# Side-chain changes in a minibinder for 3-oxoacyl-ACP reductase

The target was 3-oxoacyl-ACP reductase from *Maricaulis*.

Target sequence: MTGQLAGKRALITGSSHGVGLAAAHMFAAQGAEVVLHGNQNMADADTAVQAIGPAALGAVQADLSLPGAGRDLYDAALHLASGRLDIIVNNAGIHWASPLDSSDTDWESSWATTLQVNLMAVADICRAAIPEMVASGGGSIINIASRAGYRGEDRNHMAYGASKGALLSLTKTIARQWGSDGVYAYALAPGWIDTRMGPQHEDDRTRAKAEIPIGELAHPDEIAAMCAFLASGACRSATGSCIDINGASYVR

Starting binder sequence: GEEDEEDEEDEERQERIQELAQQFVRKYRQIRQNAKQQGADDPEGKAEIQEQIQELFEEFQEEVEDVN

Predicted structure:
Amino acid sequence: MTGQLAGKRALITGSSHGVGLAAAHMFAAQGAEVVLHGNQNMADADTAVQAIGPAALGAVQADLSLPGAGRDLYDAALHLASGRLDIIVNNAGIHWASPLDSSDTDWESSWATTLQVNLMAVADICRAAIPEMVASGGGSIINIASRAGYRGEDRNHMAYGASKGALLSLTKTIARQWGSDGVYAYALAPGWIDTRMGPQHEDDRTRAKAEIPIGELAHPDEIAAMCAFLASGACRSATGSCIDINGASYVR
Amino acid sequence: GEEDEEDEEDEERQERIQELAQQFVRKYRQIRQNAKQQGADDPEGKAEIQEQIQELFEEFQEEVEDVN
């Protein structure tokens, strides 16, 4: 199989549905072998493995809200990939509410869990991946952030926005410190994506589209295609960048 | 300062890469929309779409290399 990712092996977190699943299919179509990841949706992850076929090296179950789970996920994925992962797509995340009027317990739990899943698990995966990539002559890390990391978020999702902003800084550090070792890191900042987690009611969809100058929600395949483009090495000079895919609903 | 000049060059490079990435996404979206309108769901239609996507990747790889 020819393709921009021929011979590459990737771990894609949160790949039982949505953007992560689209990326797994896109990577396989471009010649990569992929390790999928799920948590409560392992039946969906197993179905995706079967649908992708031989290019899917397997799926790993991991609850990234648990301390240490990011390292464990990476180690299991590395085992499935026979000791080599060239590409990491950190897509798993949560969008939990943290309203000001929450109880102290709910506030603290929502923030802690959001930061653990959206940031610390990513950092732990990168911590594990970077030395292996350096030893192998390079690799690519793609962090799925959000326009919320630049624009901010609504009043009920302060933790989400903060977590996605932190990914931007993490990405820059990785790029600046390990780029000379061939480790390239990128962030993607999507806006509203047409998935089950995006706006579902017609009034909400109309309002979301009105914020978007091109008038359409992004399709998960568009995010997946950009992941493949970045992972191919075609954009090495863009290491450390955050690429906005929000239809100009936010510019900076 | 020397640090300010490096930052400006990095910002210009990143802006050019962002523009190319937006062009990539727009062209990819057009390929998908054309395929949907033409009902290209059979294996030959999917193979043609994959070839167009491959050509798009090659085109933008060349453009990104020119930015360097």

All structures and outcomes described here were computed, and none was measured by experiment.

## The middle of the two helices

With methionine in place of Phe24, in the binder's first helix, the predicted interface was worse than that of the baseline (the best design so far, here the starting sequence). The mutation traded a rigid ring for a flexible chain, but neither version could be placed reliably on the target, so contacts offered no explanation.

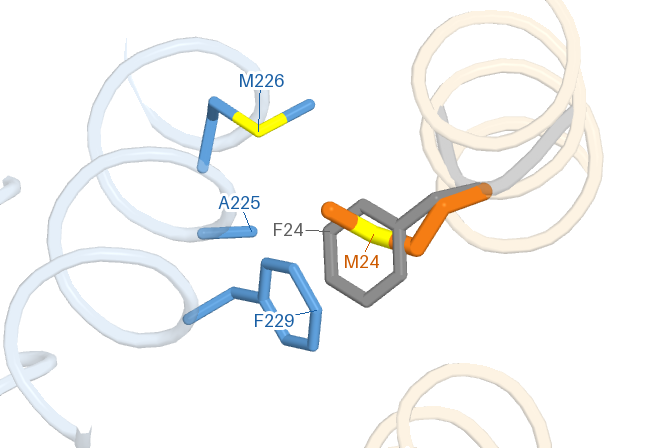
Methionine in place of Phe24 near the target's Ala225, Met226 and Phe229, with the old side chain gray, the new one orange and target residues blue. These views use one predicted model apiece and draw its polar contacts as dashes; a bond that most other predictions lack is treated as absent in the text.

When introduced together, tryptophan in place of Tyr28 and arginine in place of the terminal Asn68 impaired predicted binding. Both side chains grew and one gained a charge, but the binder's position remained uncertain and neither mutation could be singled out.

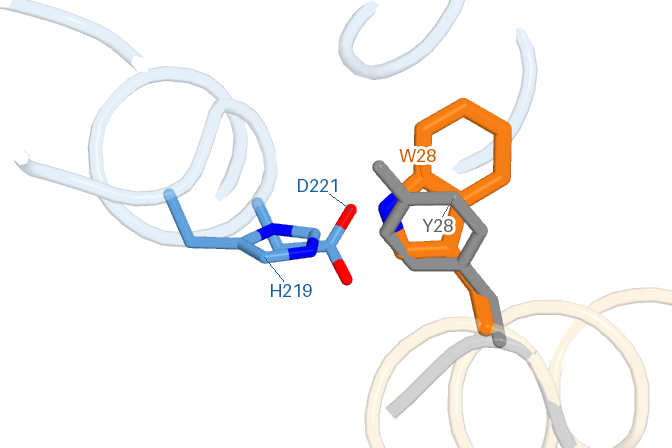
Tryptophan in place of Tyr28 near the target's His219 and Asp221, with the old binder laid onto the new pose.

The candidate with lysine in place of Arg29 and leucine in place of Phe57, one in each helix, was expected to bind more loosely than the baseline. These mutations preserved charge and hydrophobic character, respectively, but again there was no dependable pose to interpret. The starting sequence was retained.

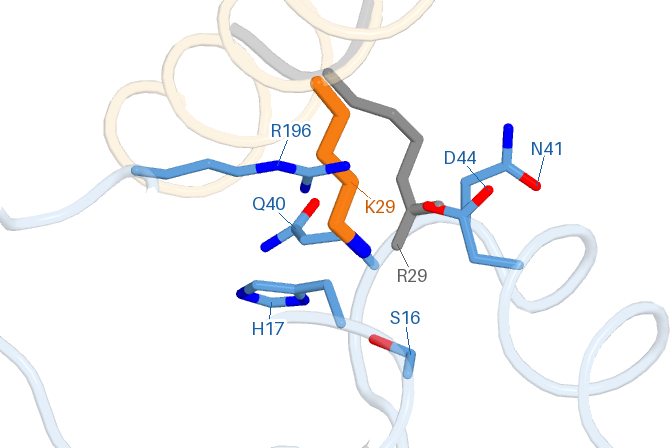
Lysine in place of Arg29, with the old binder laid onto the new pose and target residues including His17, Asp44 and Arg196.

## The second helix and its neighbours

With tryptophan in place of Val64, near the end of the second helix, the predicted interface was far better than that of the baseline. The binder now took a defined position, with the indole lying against the target's Phe229, Cys235 and Ala238. The broad ring probably anchored it by covering a hydrophobic patch that valine was too small to span. This candidate became the baseline.

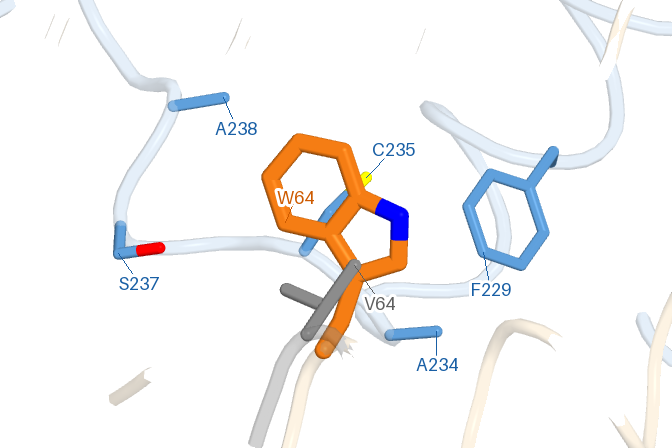
Tryptophan in place of Val64 beside the target's Phe229, Cys235 and Ala238.

Introduced as a pair, phenylalanine in place of Tyr28 and aspartate in place of Glu58 improved predicted binding. In the first helix, Phe28 kept the tyrosine's contacts with the target's Met26, Asp221, Glu222 and Ala225. In the second, Asp58 formed a hydrogen bond to the target's Gln4, which the longer glutamate had only brushed. Either the new bond or the removal of the hydroxyl could have helped, and both mutations were carried forward.

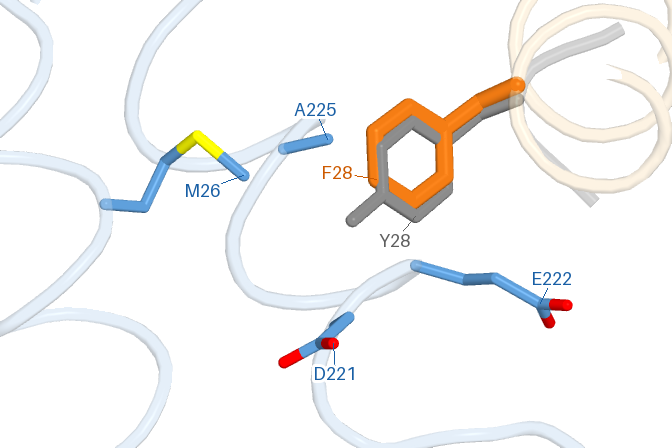
Phenylalanine in place of Tyr28 among the target's Met26, Asp221, Glu222 and Ala225.

The candidate with alanine in place of Gln61 was expected to bind more tightly than the baseline. Glutamine had rested on the target's Ala234, whereas alanine only grazed that residue and Phe229. The binder's Trp64 gained a hydrogen bond to the target's Ser237, and its Asn68 gained bonds to the backbone of Ala234 and Ser237. The smaller side chain may have let this end of the helix settle, although Ile17 lost contact with the target's Ile243 and Trp64 with Ala238. Ala61 joined the baseline.

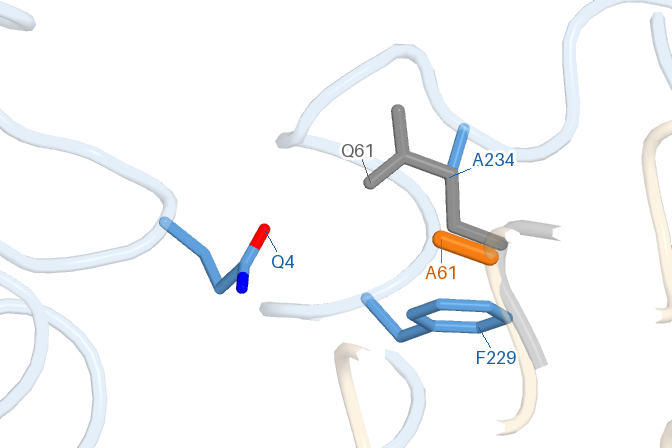
Alanine in place of Gln61 near the target's Phe229 and Ala234.

With alanine in place of Gln50 and glutamine in place of Glu65, the predicted interface was about equal to that of the baseline. Alanine gave up the glutamine's faint contacts with the target's Ala29 and Gln30, while position 65 made no lasting contact in either form. Both positions appeared peripheral, and neither mutation was kept.

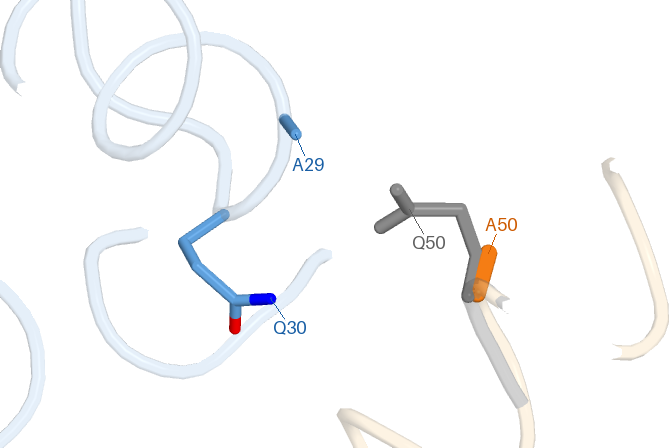
Alanine in place of Gln50 near the target's Ala29 and Gln30.

When introduced into the baseline, isoleucine in place of Trp64 impaired predicted binding. Isoleucine still reached the target's Cys235 but lost the packing on Phe229 and the hydrogen bond to Ser237; the binder's Asn68 also lost its bond to the Ser237 backbone. As with the original valine, hydrophobicity alone seemed insufficient without the indole's breadth and NH donor. Trp64 stayed.

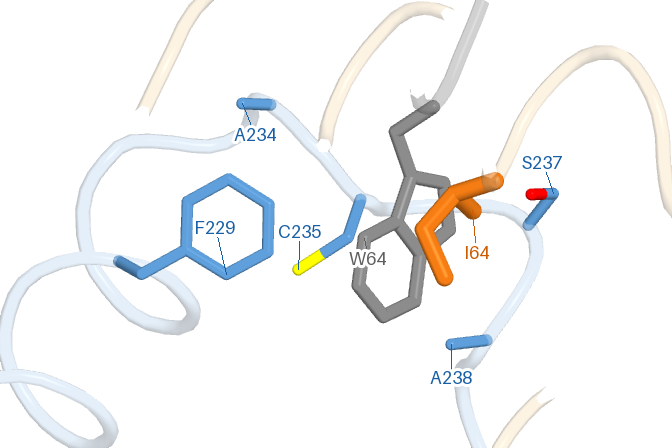
Isoleucine in place of Trp64 beside the target's Phe229, Cys235 and Ser237.

The candidate with valine in place of Ile53 was expected to bind about as tightly as the baseline. Isoleucine had skimmed the target's Gln30, and valine lightly touched both Gln30 and Met26. One methyl group probably mattered little at so loose a contact, and the baseline was unchanged.

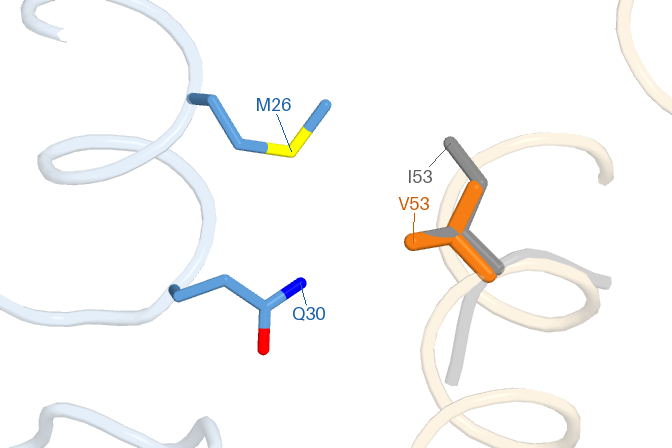
Valine in place of Ile53 near the target's Met26 and Gln30.

## The face of the first helix

With valine in place of Ile17 and glutamine in place of Glu65, the predicted interface roughly matched that of the baseline. Isoleucine had packed against the target's Ser237 and Ala238, and valine retained only Ala238; position 65 again had no stable partner. A slightly smaller nonpolar side chain seemed tolerable at position 17, but the pair was not adopted.

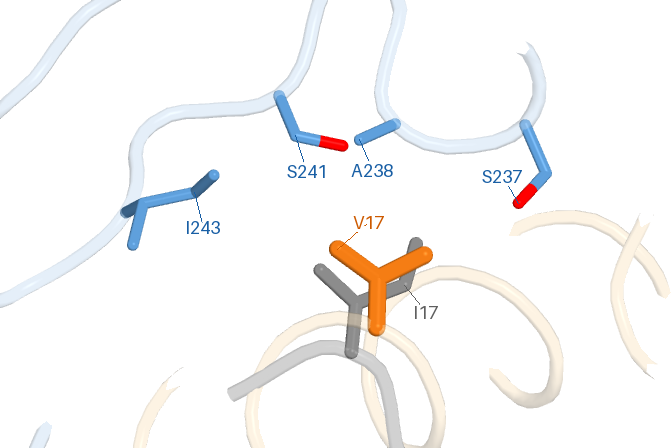
Valine in place of Ile17 near the target's Ser237, Ala238 and Ile243.

Introduced alone, threonine in place of Ile17 impaired predicted binding. It touched the target's Ala238 and Ile243 instead of Ser237 and Ala238. The binder's Asn68 lost both hydrogen bonds to the target backbone, while Gln14, Gln50 and Trp64 gained contacts. Because threonine is close to valine in shape, the likely liability was its hydroxyl in nonpolar surroundings. Ile17 was retained.

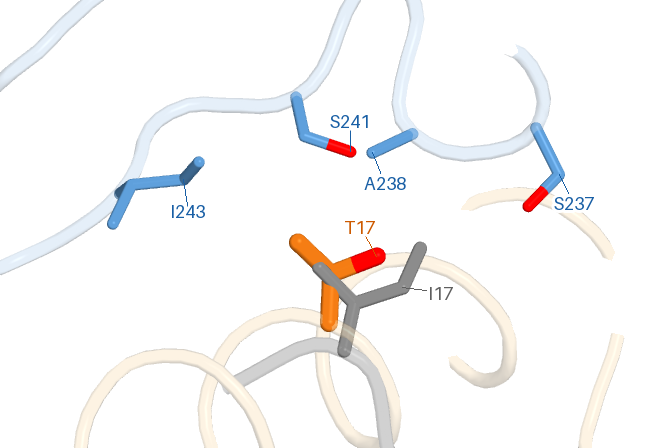
Threonine in place of Ile17 near the target's Ala238 and Ile243.

The candidate with tryptophan in place of Phe24 was expected to bind far more loosely than the baseline. Both rings lay against the target's Ala225, Met226 and Phe229. With tryptophan, however, the binder's Trp64 lost its hydrogen bond to the target's Ser237, and Asn68 lost both backbone bonds. The larger ring may have acted as a wedge, displacing the end of the second helix. Phe24 stayed.

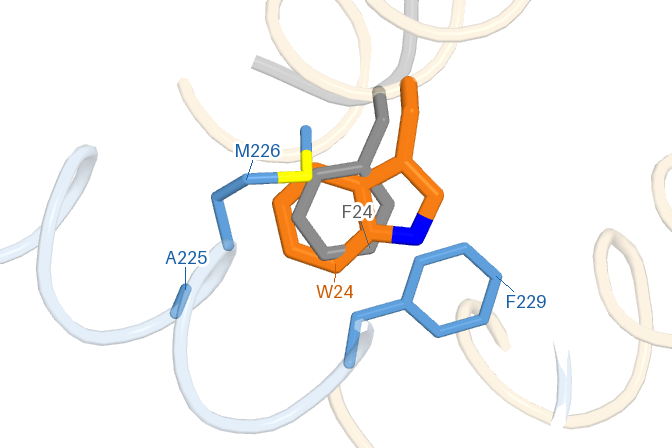
Tryptophan in place of Phe24 against the target's Ala225, Met226 and Phe229.

With isoleucine in place of Arg29 and glutamine in place of Arg32, the predicted interface was far worse than that of the baseline. Arg29 had packed on the target's Ile214 and formed a salt bridge with Glu222, while Arg32 had bridged to Asp221 and hydrogen-bonded to His219. Ile29 merely rested against the two acids, Gln32 scarcely reached Met26, and the binder's Phe28 lost contact with both acids. Losing the charge pairing probably explained the decline, though the share of each arginine was unresolved. Both were retained.

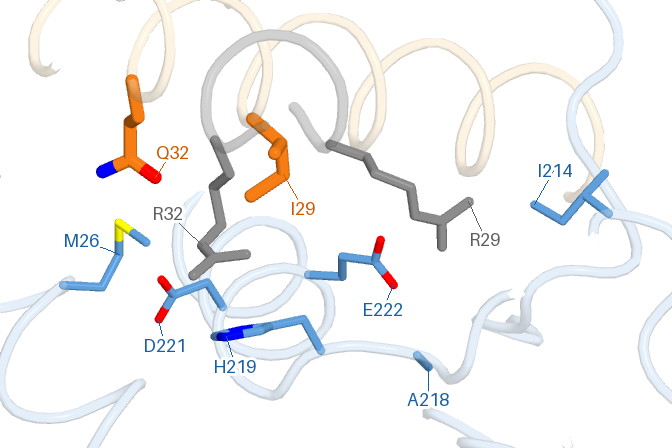
Isoleucine in place of Arg29 and glutamine in place of Arg32 near the target's His219, Asp221 and Glu222.

## Positions around the target's Ala225 and Phe229

When introduced into the baseline, glycine in place of Ala61 impaired predicted binding. The light contacts with the target's Phe229 and Ala234 persisted, but the binder's Trp64 lost its hydrogen bond to Ser237, and Asn68 its bond to the Ala234 backbone. Glycine tends to destabilize helices, so alanine may have offered the better balance: less bulky than glutamine, yet still helix-forming. Ala61 stayed.

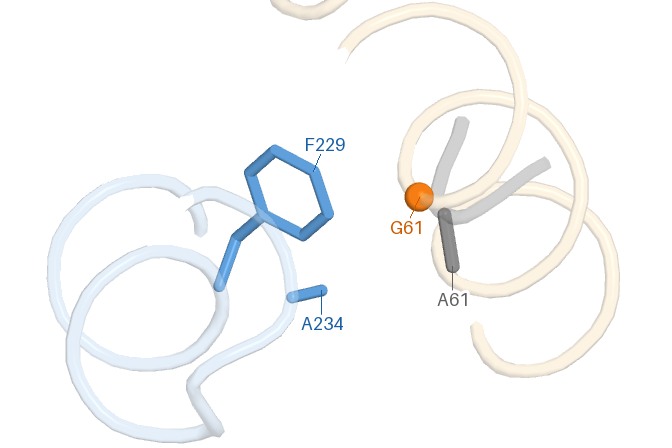
Glycine in place of Ala61 near the target's Phe229 and Ala234.

The candidate with tyrosine in place of Phe28, a reversion, was expected to bind more loosely than the baseline. The ring touched the same four target residues, while the binder's Asn68 lost its bond to the target's Ala234 backbone and a few contacts appeared elsewhere. The hydroxyl may have been costly to bury without a hydrogen-bond partner. Since Asp58 remained, this comparison isolated a preference for Phe28, which was kept.

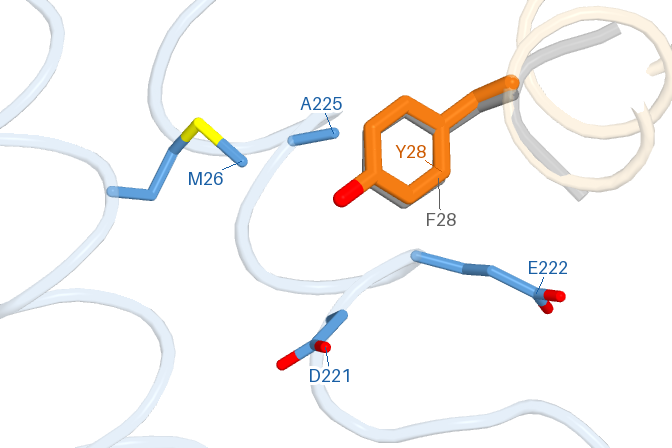
Tyrosine in place of Phe28 among the target's Met26, Asp221, Glu222 and Ala225.

With phenylalanine in place of Ile17, the predicted interface was worse than that of the baseline. The ring kept the target's Ala238, left Ser237 and reached Phe229, Leu230, Cys235 and Ile243. Meanwhile, the binder's Trp64 lost its packing on Phe229, and Gln14 and Asn68 lost hydrogen bonds to the target's Ser241 and Ala234, respectively. The ring probably competed with Trp64 for the same patch, and the mutation was discarded.

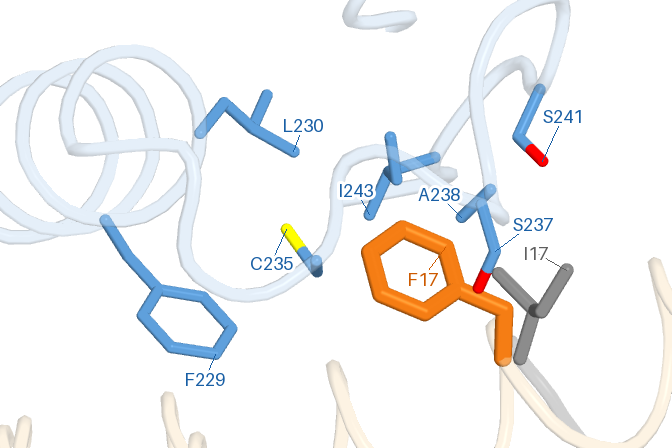
Phenylalanine in place of Ile17 among the target's Phe229, Leu230, Cys235, Ala238 and Ile243.

## The interface as a whole

The best design carried Phe28, Asp58, Ala61 and Trp64. It had a confidently modelled interface and was predicted to bind far better than the start.

Final binder sequence: GEEDEEDEEDEERQERIQELAQQFVRKFRQIRQNAKQQGADDPEGKAEIQEQIQELFDEFAEEWEDVN

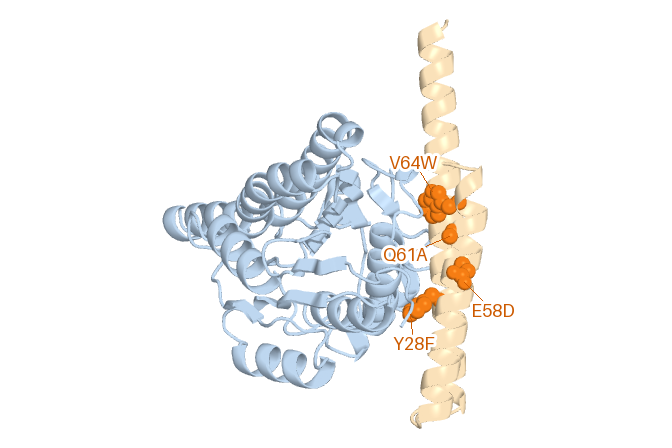
The whole final complex, with the target pale blue, the binder pale orange and the side chains that differ from the start as orange spheres.

The predictions favored an aromatic core around the target's Phe229, formed by the binder's Phe24, Phe57, Phe60 and Trp64, with tryptophan at position 64 giving the largest gain. Around it they favored phenylalanine at 28, a modest aliphatic residue at 17 and alanine at 61.

Polar contacts bordered this core. The binder's Arg29 and Arg32 paired with the target's Glu222 and Asp221, and Trp64 and Asn68 hydrogen-bonded to the loop around the target's Ser237. The binder's Gln14, Gln18 and Asp58 also bonded to the target's Ser241, the backbone of Cys242 and Asp244, and Gln4, respectively, although their individual value was untested. Positions 50, 53 and 65 appeared tolerant of the changes tried.

The predictions disfavored larger rings at binder positions 17 and 24, hydroxyl groups at 17 and 28, glycine or glutamine at 61, branched aliphatic residues at 64, and removal of the arginine pair.